Student: Which surface of the target, an HPF/RaiA family ribosome-associated protein from Variovorax, does this minibinder cover?

The target sequence: MEIHINTGNGMENKTTLETWADSEIRRTLGRFSDDVHRIEVHLSDENSGKGGADDKRCVIEAHVTQLPAVAVTHQASSVDEAFRGAESKARRALDSLLGKHKEHRDHTSIRTQPEVLED

The starting binder: LRRRFRRDRRRIRYLPNREKIRYLRRLIRIIRRRIDEGGEEYYQDYLDYLDWLLNRAEYEENEEEQDRIIEYVIRRLFRLYRYLFRDQ

Tutor: The binder's third and fourth helices cover target strands bearing Glu61 and Ala71, the loop around Pro68, and a helix bearing Leu97 and Lys100. All structures and binding effects here are predictions, not measurements.

Student: Every mutant alters the incumbent, the best binder so far. Would glutamate in place of Arg18, tyrosine in place of Trp52 and methionine in place of Leu80 help or hurt?

Tutor: Help, by prediction, and all three carry forward. Tyr52 keeps tryptophan's packing against target Arg57 and adds a hydrogen bond to target Glu46. Binder position 18 stays off the interface and 80 only grazes it, so Tyr52 is the likeliest cause, though it isn't isolated.

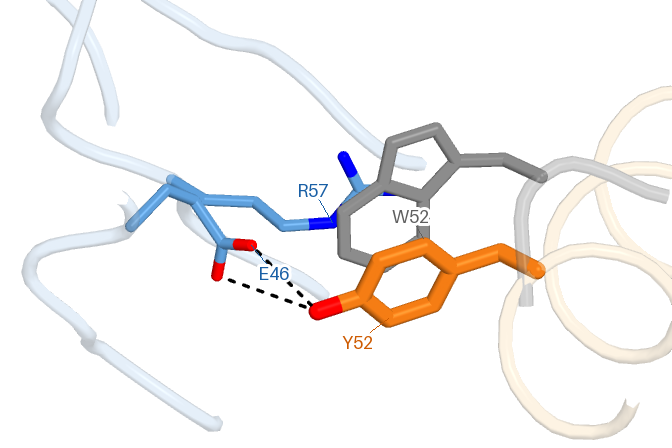
Tyrosine in place of Trp52 near target Glu46 and Arg57, with the old side chain gray, the new orange and target residues blue. The close-ups each come from a single predicted structure, whose polar contacts are dashed; the text counts only contacts that most of the models share.

Student: Would you expect glutamate in place of Arg76, with leucine in place of Arg79, to loosen the hold?

Tutor: Yes, the predicted hold loosens sharply, and no reliable pose emerges. Binder Arg76 forms a salt bridge with target Glu61, while Arg79 merely brushes the target loop. Setting one acid against another plausibly does the damage.

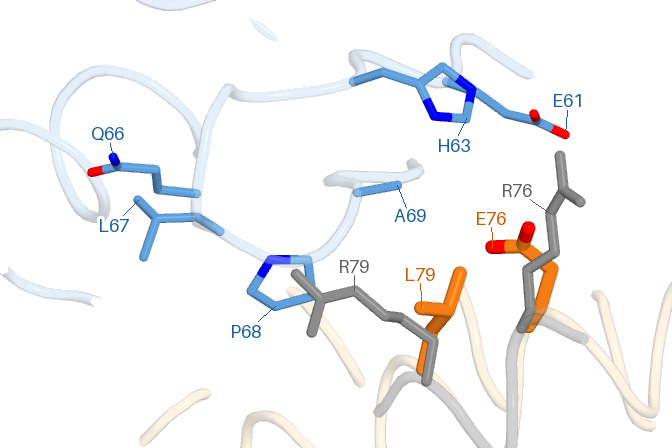
Glutamate in place of Arg76 and leucine in place of Arg79, near target Glu61 and Pro68.

Student: Characterise phenylalanine in place of Tyr49, valine in place of Tyr72 and phenylalanine in place of Met80.

Tutor: Unfavourable: predicted binding suffers. Phe49 still rests on target Val59, and Phe80 settles against target Pro68. But the binder shifts, and its position 72 loses a hydrogen bond to target Glu61, which may outweigh the added packing.

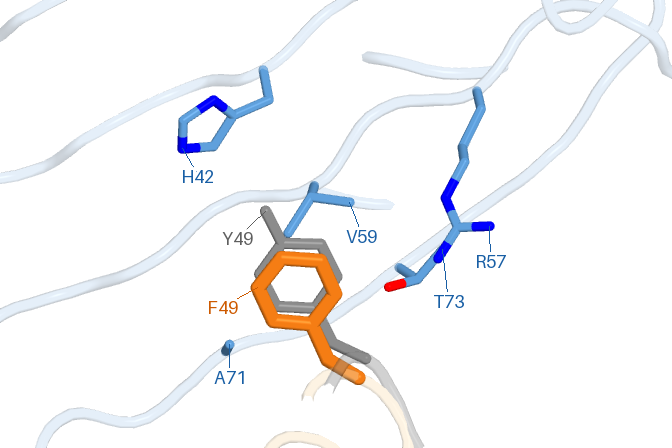
Phenylalanine in place of Tyr49, near target Val59, Ala71 and Thr73.

Student: Would tryptophan in place of Tyr46 and valine in place of Arg79 help or hurt?

Tutor: Hurt, in the model. Trp46 still lies against target Ala69 and Ala71, but loses tyrosine's hydrogen bonds to target Glu61 and the Ala71 backbone. Val79 makes no lasting contact. The pose moves, perhaps to accommodate the larger ring.

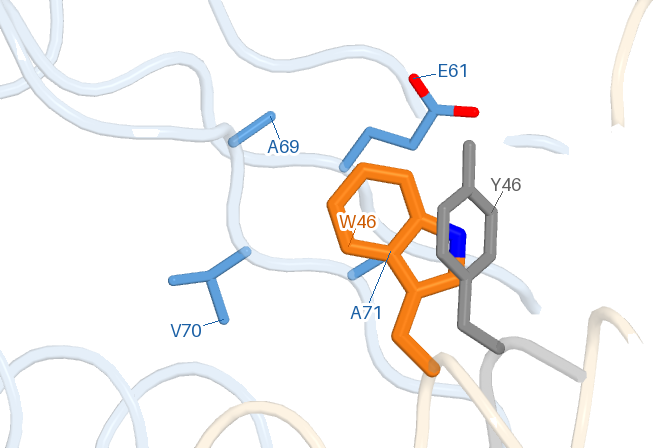
Tryptophan in place of Tyr46, near target Glu61, Ala69 and Ala71.

Student: Would glycine in place of Tyr43, serine in place of Asp45 and leucine in place of Tyr52 loosen the hold?

Tutor: Yes, drastically by prediction, leaving no trustworthy pose. In the incumbent, Tyr43 covers target Pro68 and Val70, Asp45 meets target Val72, and Tyr52 bonds to target Glu46. Glycine also tends to destabilise helices, but the blame can't be apportioned.

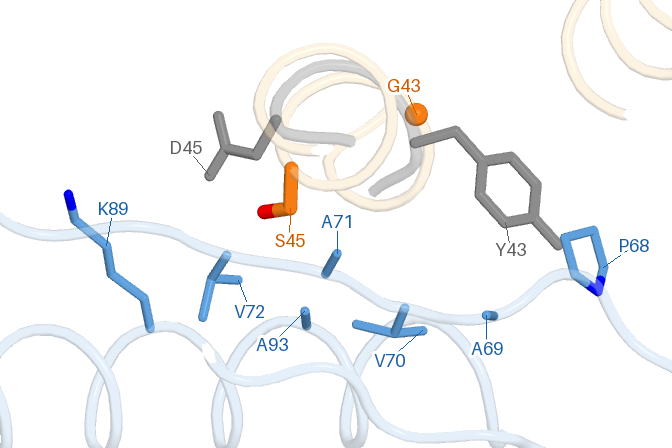
Glycine in place of Tyr43 and serine in place of Asp45, near target Pro68, Val70 and Val72.

Student: Characterise phenylalanine in place of Arg76, alone.

Tutor: Very unfavourable: computed binding suffers badly. The ring reaches target Ala71 but cannot replace the salt bridge to target Glu61. The binder shifts, and its Tyr43 and Tyr46 lose some packing. Hydrophobic contact seems a poor substitute for that ion pair.

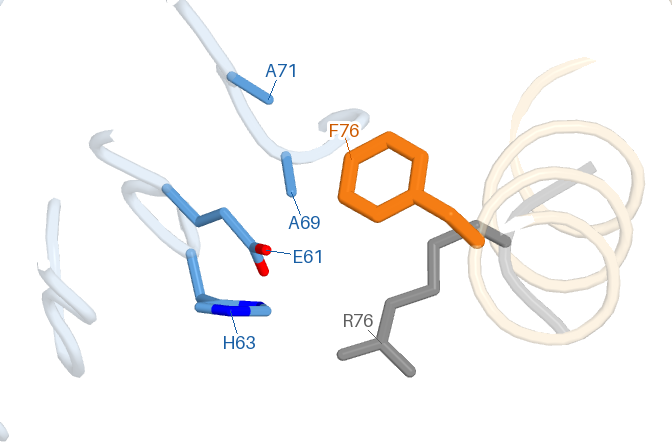
Phenylalanine in place of Arg76, near target Glu61 and Ala71.

Student: Would phenylalanine in place of Tyr43, glutamate in place of Tyr52 and phenylalanine in place of Tyr72 help or hurt?

Tutor: Hurt, the prediction says, although Glu52 forms a salt bridge with target Arg57. The pose shifts, Phe43 leaves target Pro68 and Val70, and Phe72 lacks the hydroxyl that bonds to target Glu61. The hydrogen bond to target Glu46 goes too.

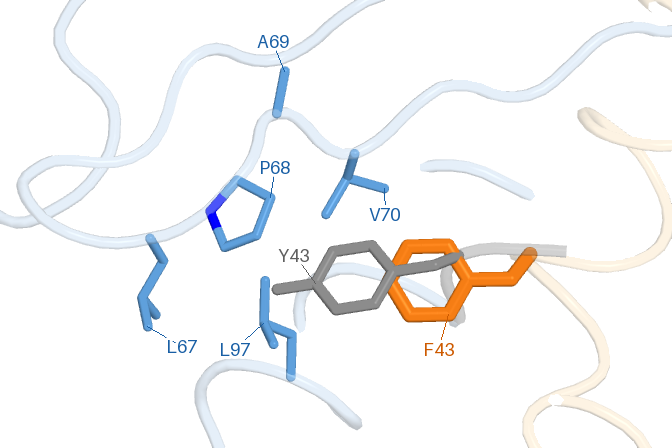
Phenylalanine in place of Tyr43, near target Pro68, Ala69 and Val70.

Student: Would you expect serine in place of Tyr46 to loosen the hold?

Tutor: No, the predicted hold tightens greatly, and this becomes the incumbent. Serine gives up the ring's packing and its bond to target Glu61, and hydrogen-bonds to the backbone of target Ala71. The binder resettles: Tyr43 leaves target Val70, reaches target Leu97 and bonds to the target's Pro68 backbone, while Asp45 meets target Lys89. A small polar residue probably lets the helix sit better against the strand.

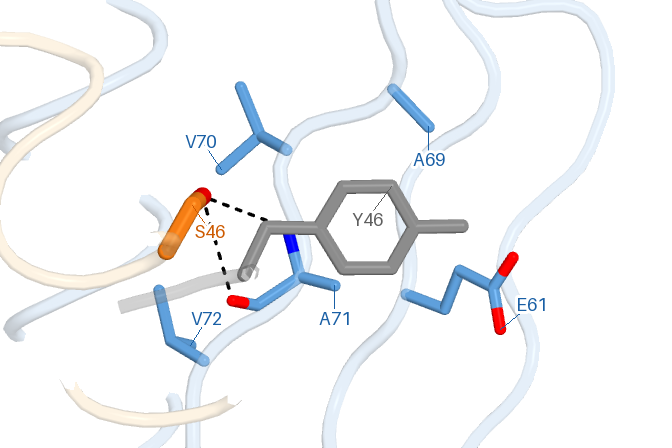
Serine in place of Tyr46, near target Glu61 and Ala71.

Student: Characterise glutamate in place of Asp45 with aspartate in place of Arg76.

Tutor: Strongly unfavourable: modelled binding falls steeply, and the pose moves. Asp76 abandons target Glu61. Glu45 keeps touching target Val72 but loses aspartate's contact with target Lys89 and salt bridge to target Arg92. Losing the binder's Arg76 could suffice to explain it.

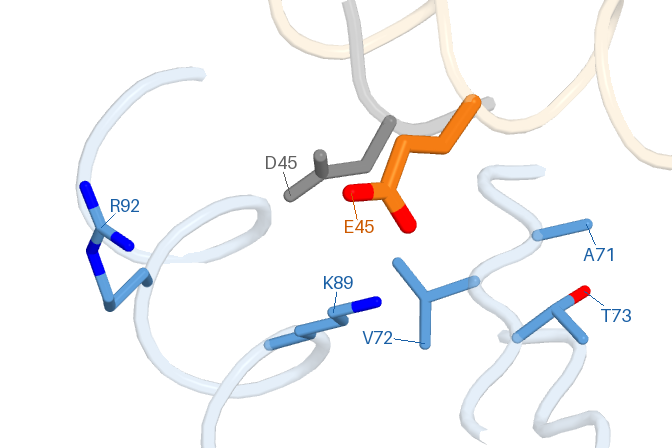
Glutamate in place of Asp45, near target Val72, Lys89 and Arg92.

Student: Would isoleucine in place of Tyr81 help or hurt?

Tutor: Neither, really, by prediction, so the incumbent stays. Neither side chain engages the target, and a new contact between binder Arg79 and target Leu67 makes no evident difference.

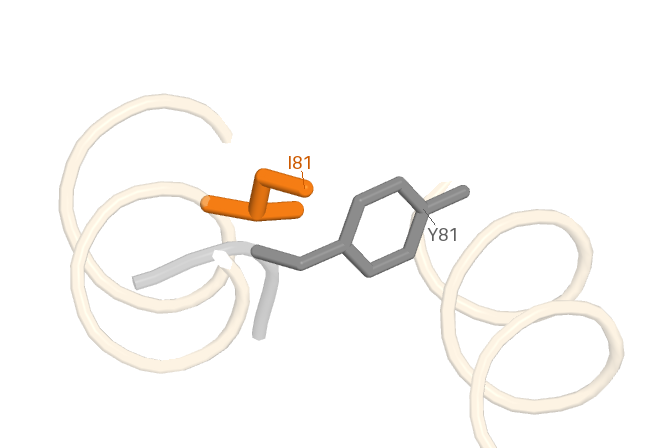
Isoleucine in place of Tyr81, with no target residue close enough to draw.

Student: Would isoleucine in place of Tyr43 and glutamate in place of Asp45 loosen the hold?

Tutor: Yes, severely in the model. Ile43 loses tyrosine's packing on target Pro68 and Leu97, along with its hydrogen bond. Glu45 swaps its salt bridge from target Arg92 to Lys89, and binder Glu41 takes up Arg92 as the pose shifts. Those ion pairs apparently don't compensate.

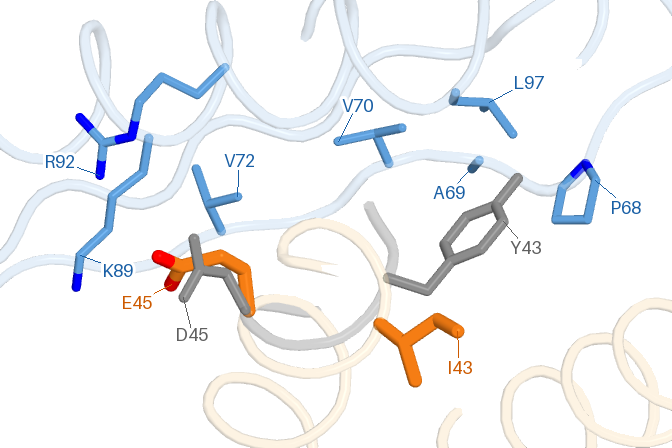
Isoleucine in place of Tyr43 and glutamate in place of Asp45, near target Pro68, Lys89 and Leu97.

Student: Characterise valine in place of Glu40, glutamate in place of Asp45 and methionine in place of Arg79.

Tutor: Very unfavourable: expected binding drops a long way. Val40 forfeits a salt bridge to target Lys100, and Met79 loses a hydrogen bond to the target's Gln66 backbone and most contact with Pro68. Glu45 keeps aspartate's partners, which points toward the other mutations without clearing it.

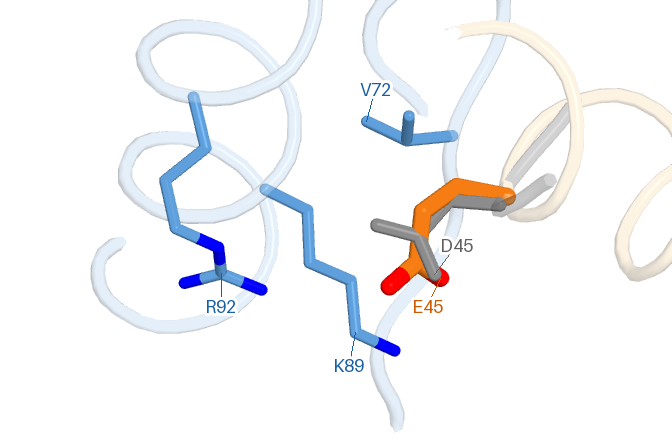
Glutamate in place of Asp45, beside target Val72, Lys89 and Arg92.

Student: Would lysine in place of Arg76 help or hurt?

Tutor: Neither: predicted binding is about level, and arginine stays. Lysine preserves the salt bridge to target Glu61. Given the acids and phenylalanine tried here, positive charge seems to be what counts.

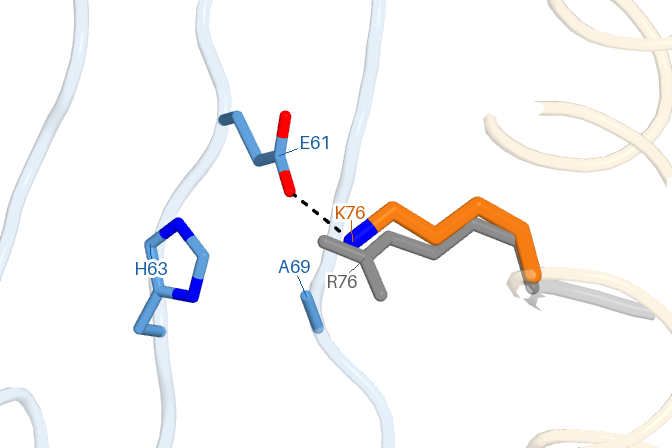
Lysine in place of Arg76, near target Glu61.

Student: Would you expect glutamine in place of Gly38 and valine in place of Tyr49 to loosen the hold?

Tutor: No, it is predicted to tighten, and both carry forward. The backbones of binder Gln38 and Gly39 now hydrogen-bond to target Lys100. Val49 touches target Val59, Ala71, Val72 and Thr73, as tyrosine does, with less bulk. Binder Ser46 adds a backbone-to-backbone bond with target Ala71, though Asp45 leaves target Lys89. Either mutation could be responsible.

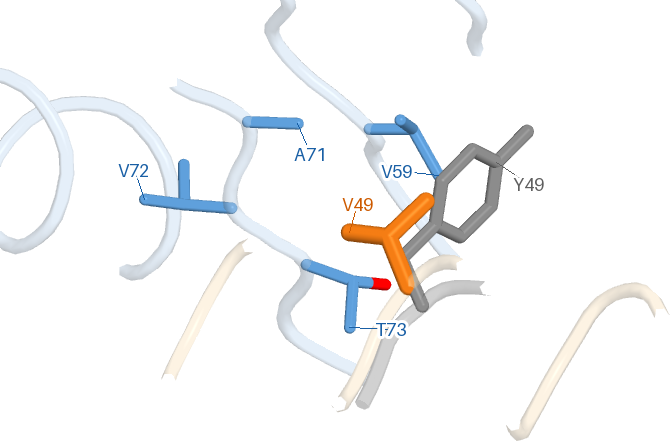
Valine in place of Tyr49, near target Val59, Ala71, Val72 and Thr73.

Student: Characterise histidine in place of Arg82.

Tutor: Neutral: computed binding is essentially unaltered, so the incumbent stands. Arginine only skims the target's tail, Glu115 to Glu118, and histidine makes no lasting contact. That glancing touch seems to contribute little.

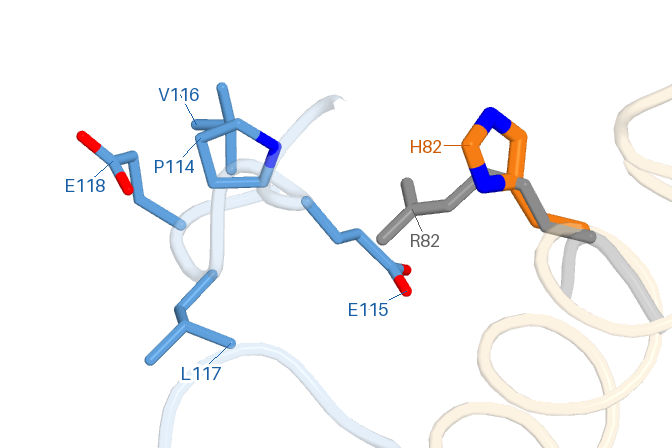
Histidine in place of Arg82, near target Glu115 to Glu118.

Student: Would glycine in place of Ser46 and glutamine in place of Arg86 help or hurt?

Tutor: Hurt, by prediction. Gly46 retains the backbone-to-backbone bond with target Ala71 but loses serine's side-chain bond and packing there. Binder position 86 is off the interface either way, so glycine is the likelier culprit, suggesting that smallness alone isn't enough.

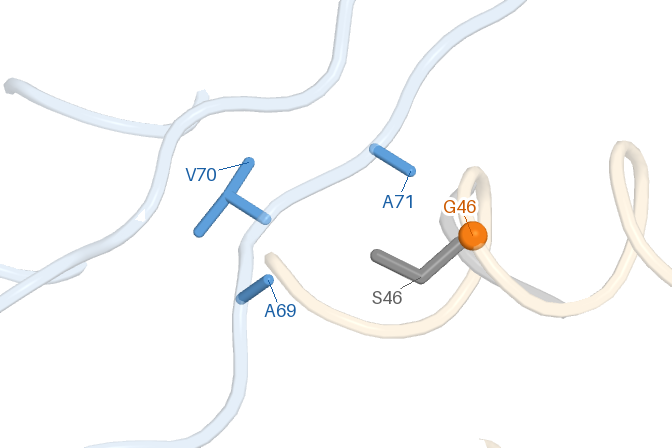
Glycine in place of Ser46, near target Ala69, Val70 and Ala71.

Student: Which design is best overall?

Tutor: The incumbent carrying Glu18, Gln38, Ser46, Val49, Tyr52 and Met80. Its modelled interface is confident, and it is predicted to bind far better than the starting design.

Its sequence: LRRRFRRDRRRIRYLPNEEKIRYLRRLIRIIRRRIDEQGEEYYQDSLDVLDYLLNRAEYEENEEEQDRIIEYVIRRLFRMYRYLFRDQ

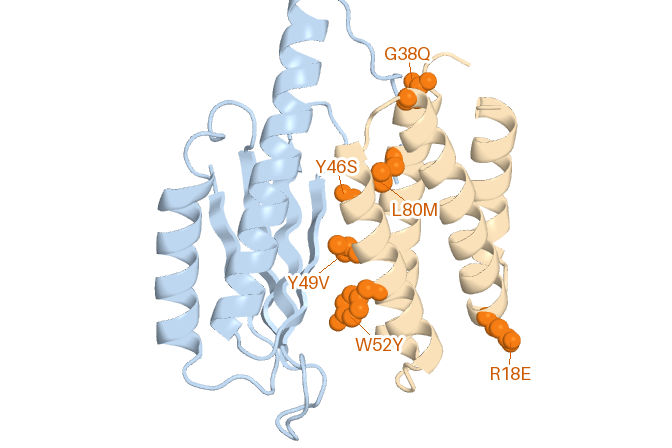
The final complex, target pale blue and binder pale orange, with side chains that differ from the start as orange spheres.

Student: What does this target want from a binder?

Tutor: The predictions most clearly favor a positive charge at binder position 76, facing target Glu61, and a small polar serine at 46, bonding to the target's Ala71 backbone.

On less direct evidence, they favor tyrosines at binder positions 43, 52 and 72, hydrogen-bonding to the target's Pro68 backbone, Glu46 and Glu61 respectively. Valine suffices at binder position 49. Binder Tyr42 and Tyr83, never varied, cover the target's helix and loop, while the binder backbone at 38 and 39 holds target Lys100.

They argue against an acid or phenylalanine at binder position 76, and against a large ring or, probably, glycine at 46. Replacing the binder's Tyr43, Asp45 or Arg79 always accompanies a predicted loss, though never as a lone mutation, so keeping them is the cautious choice.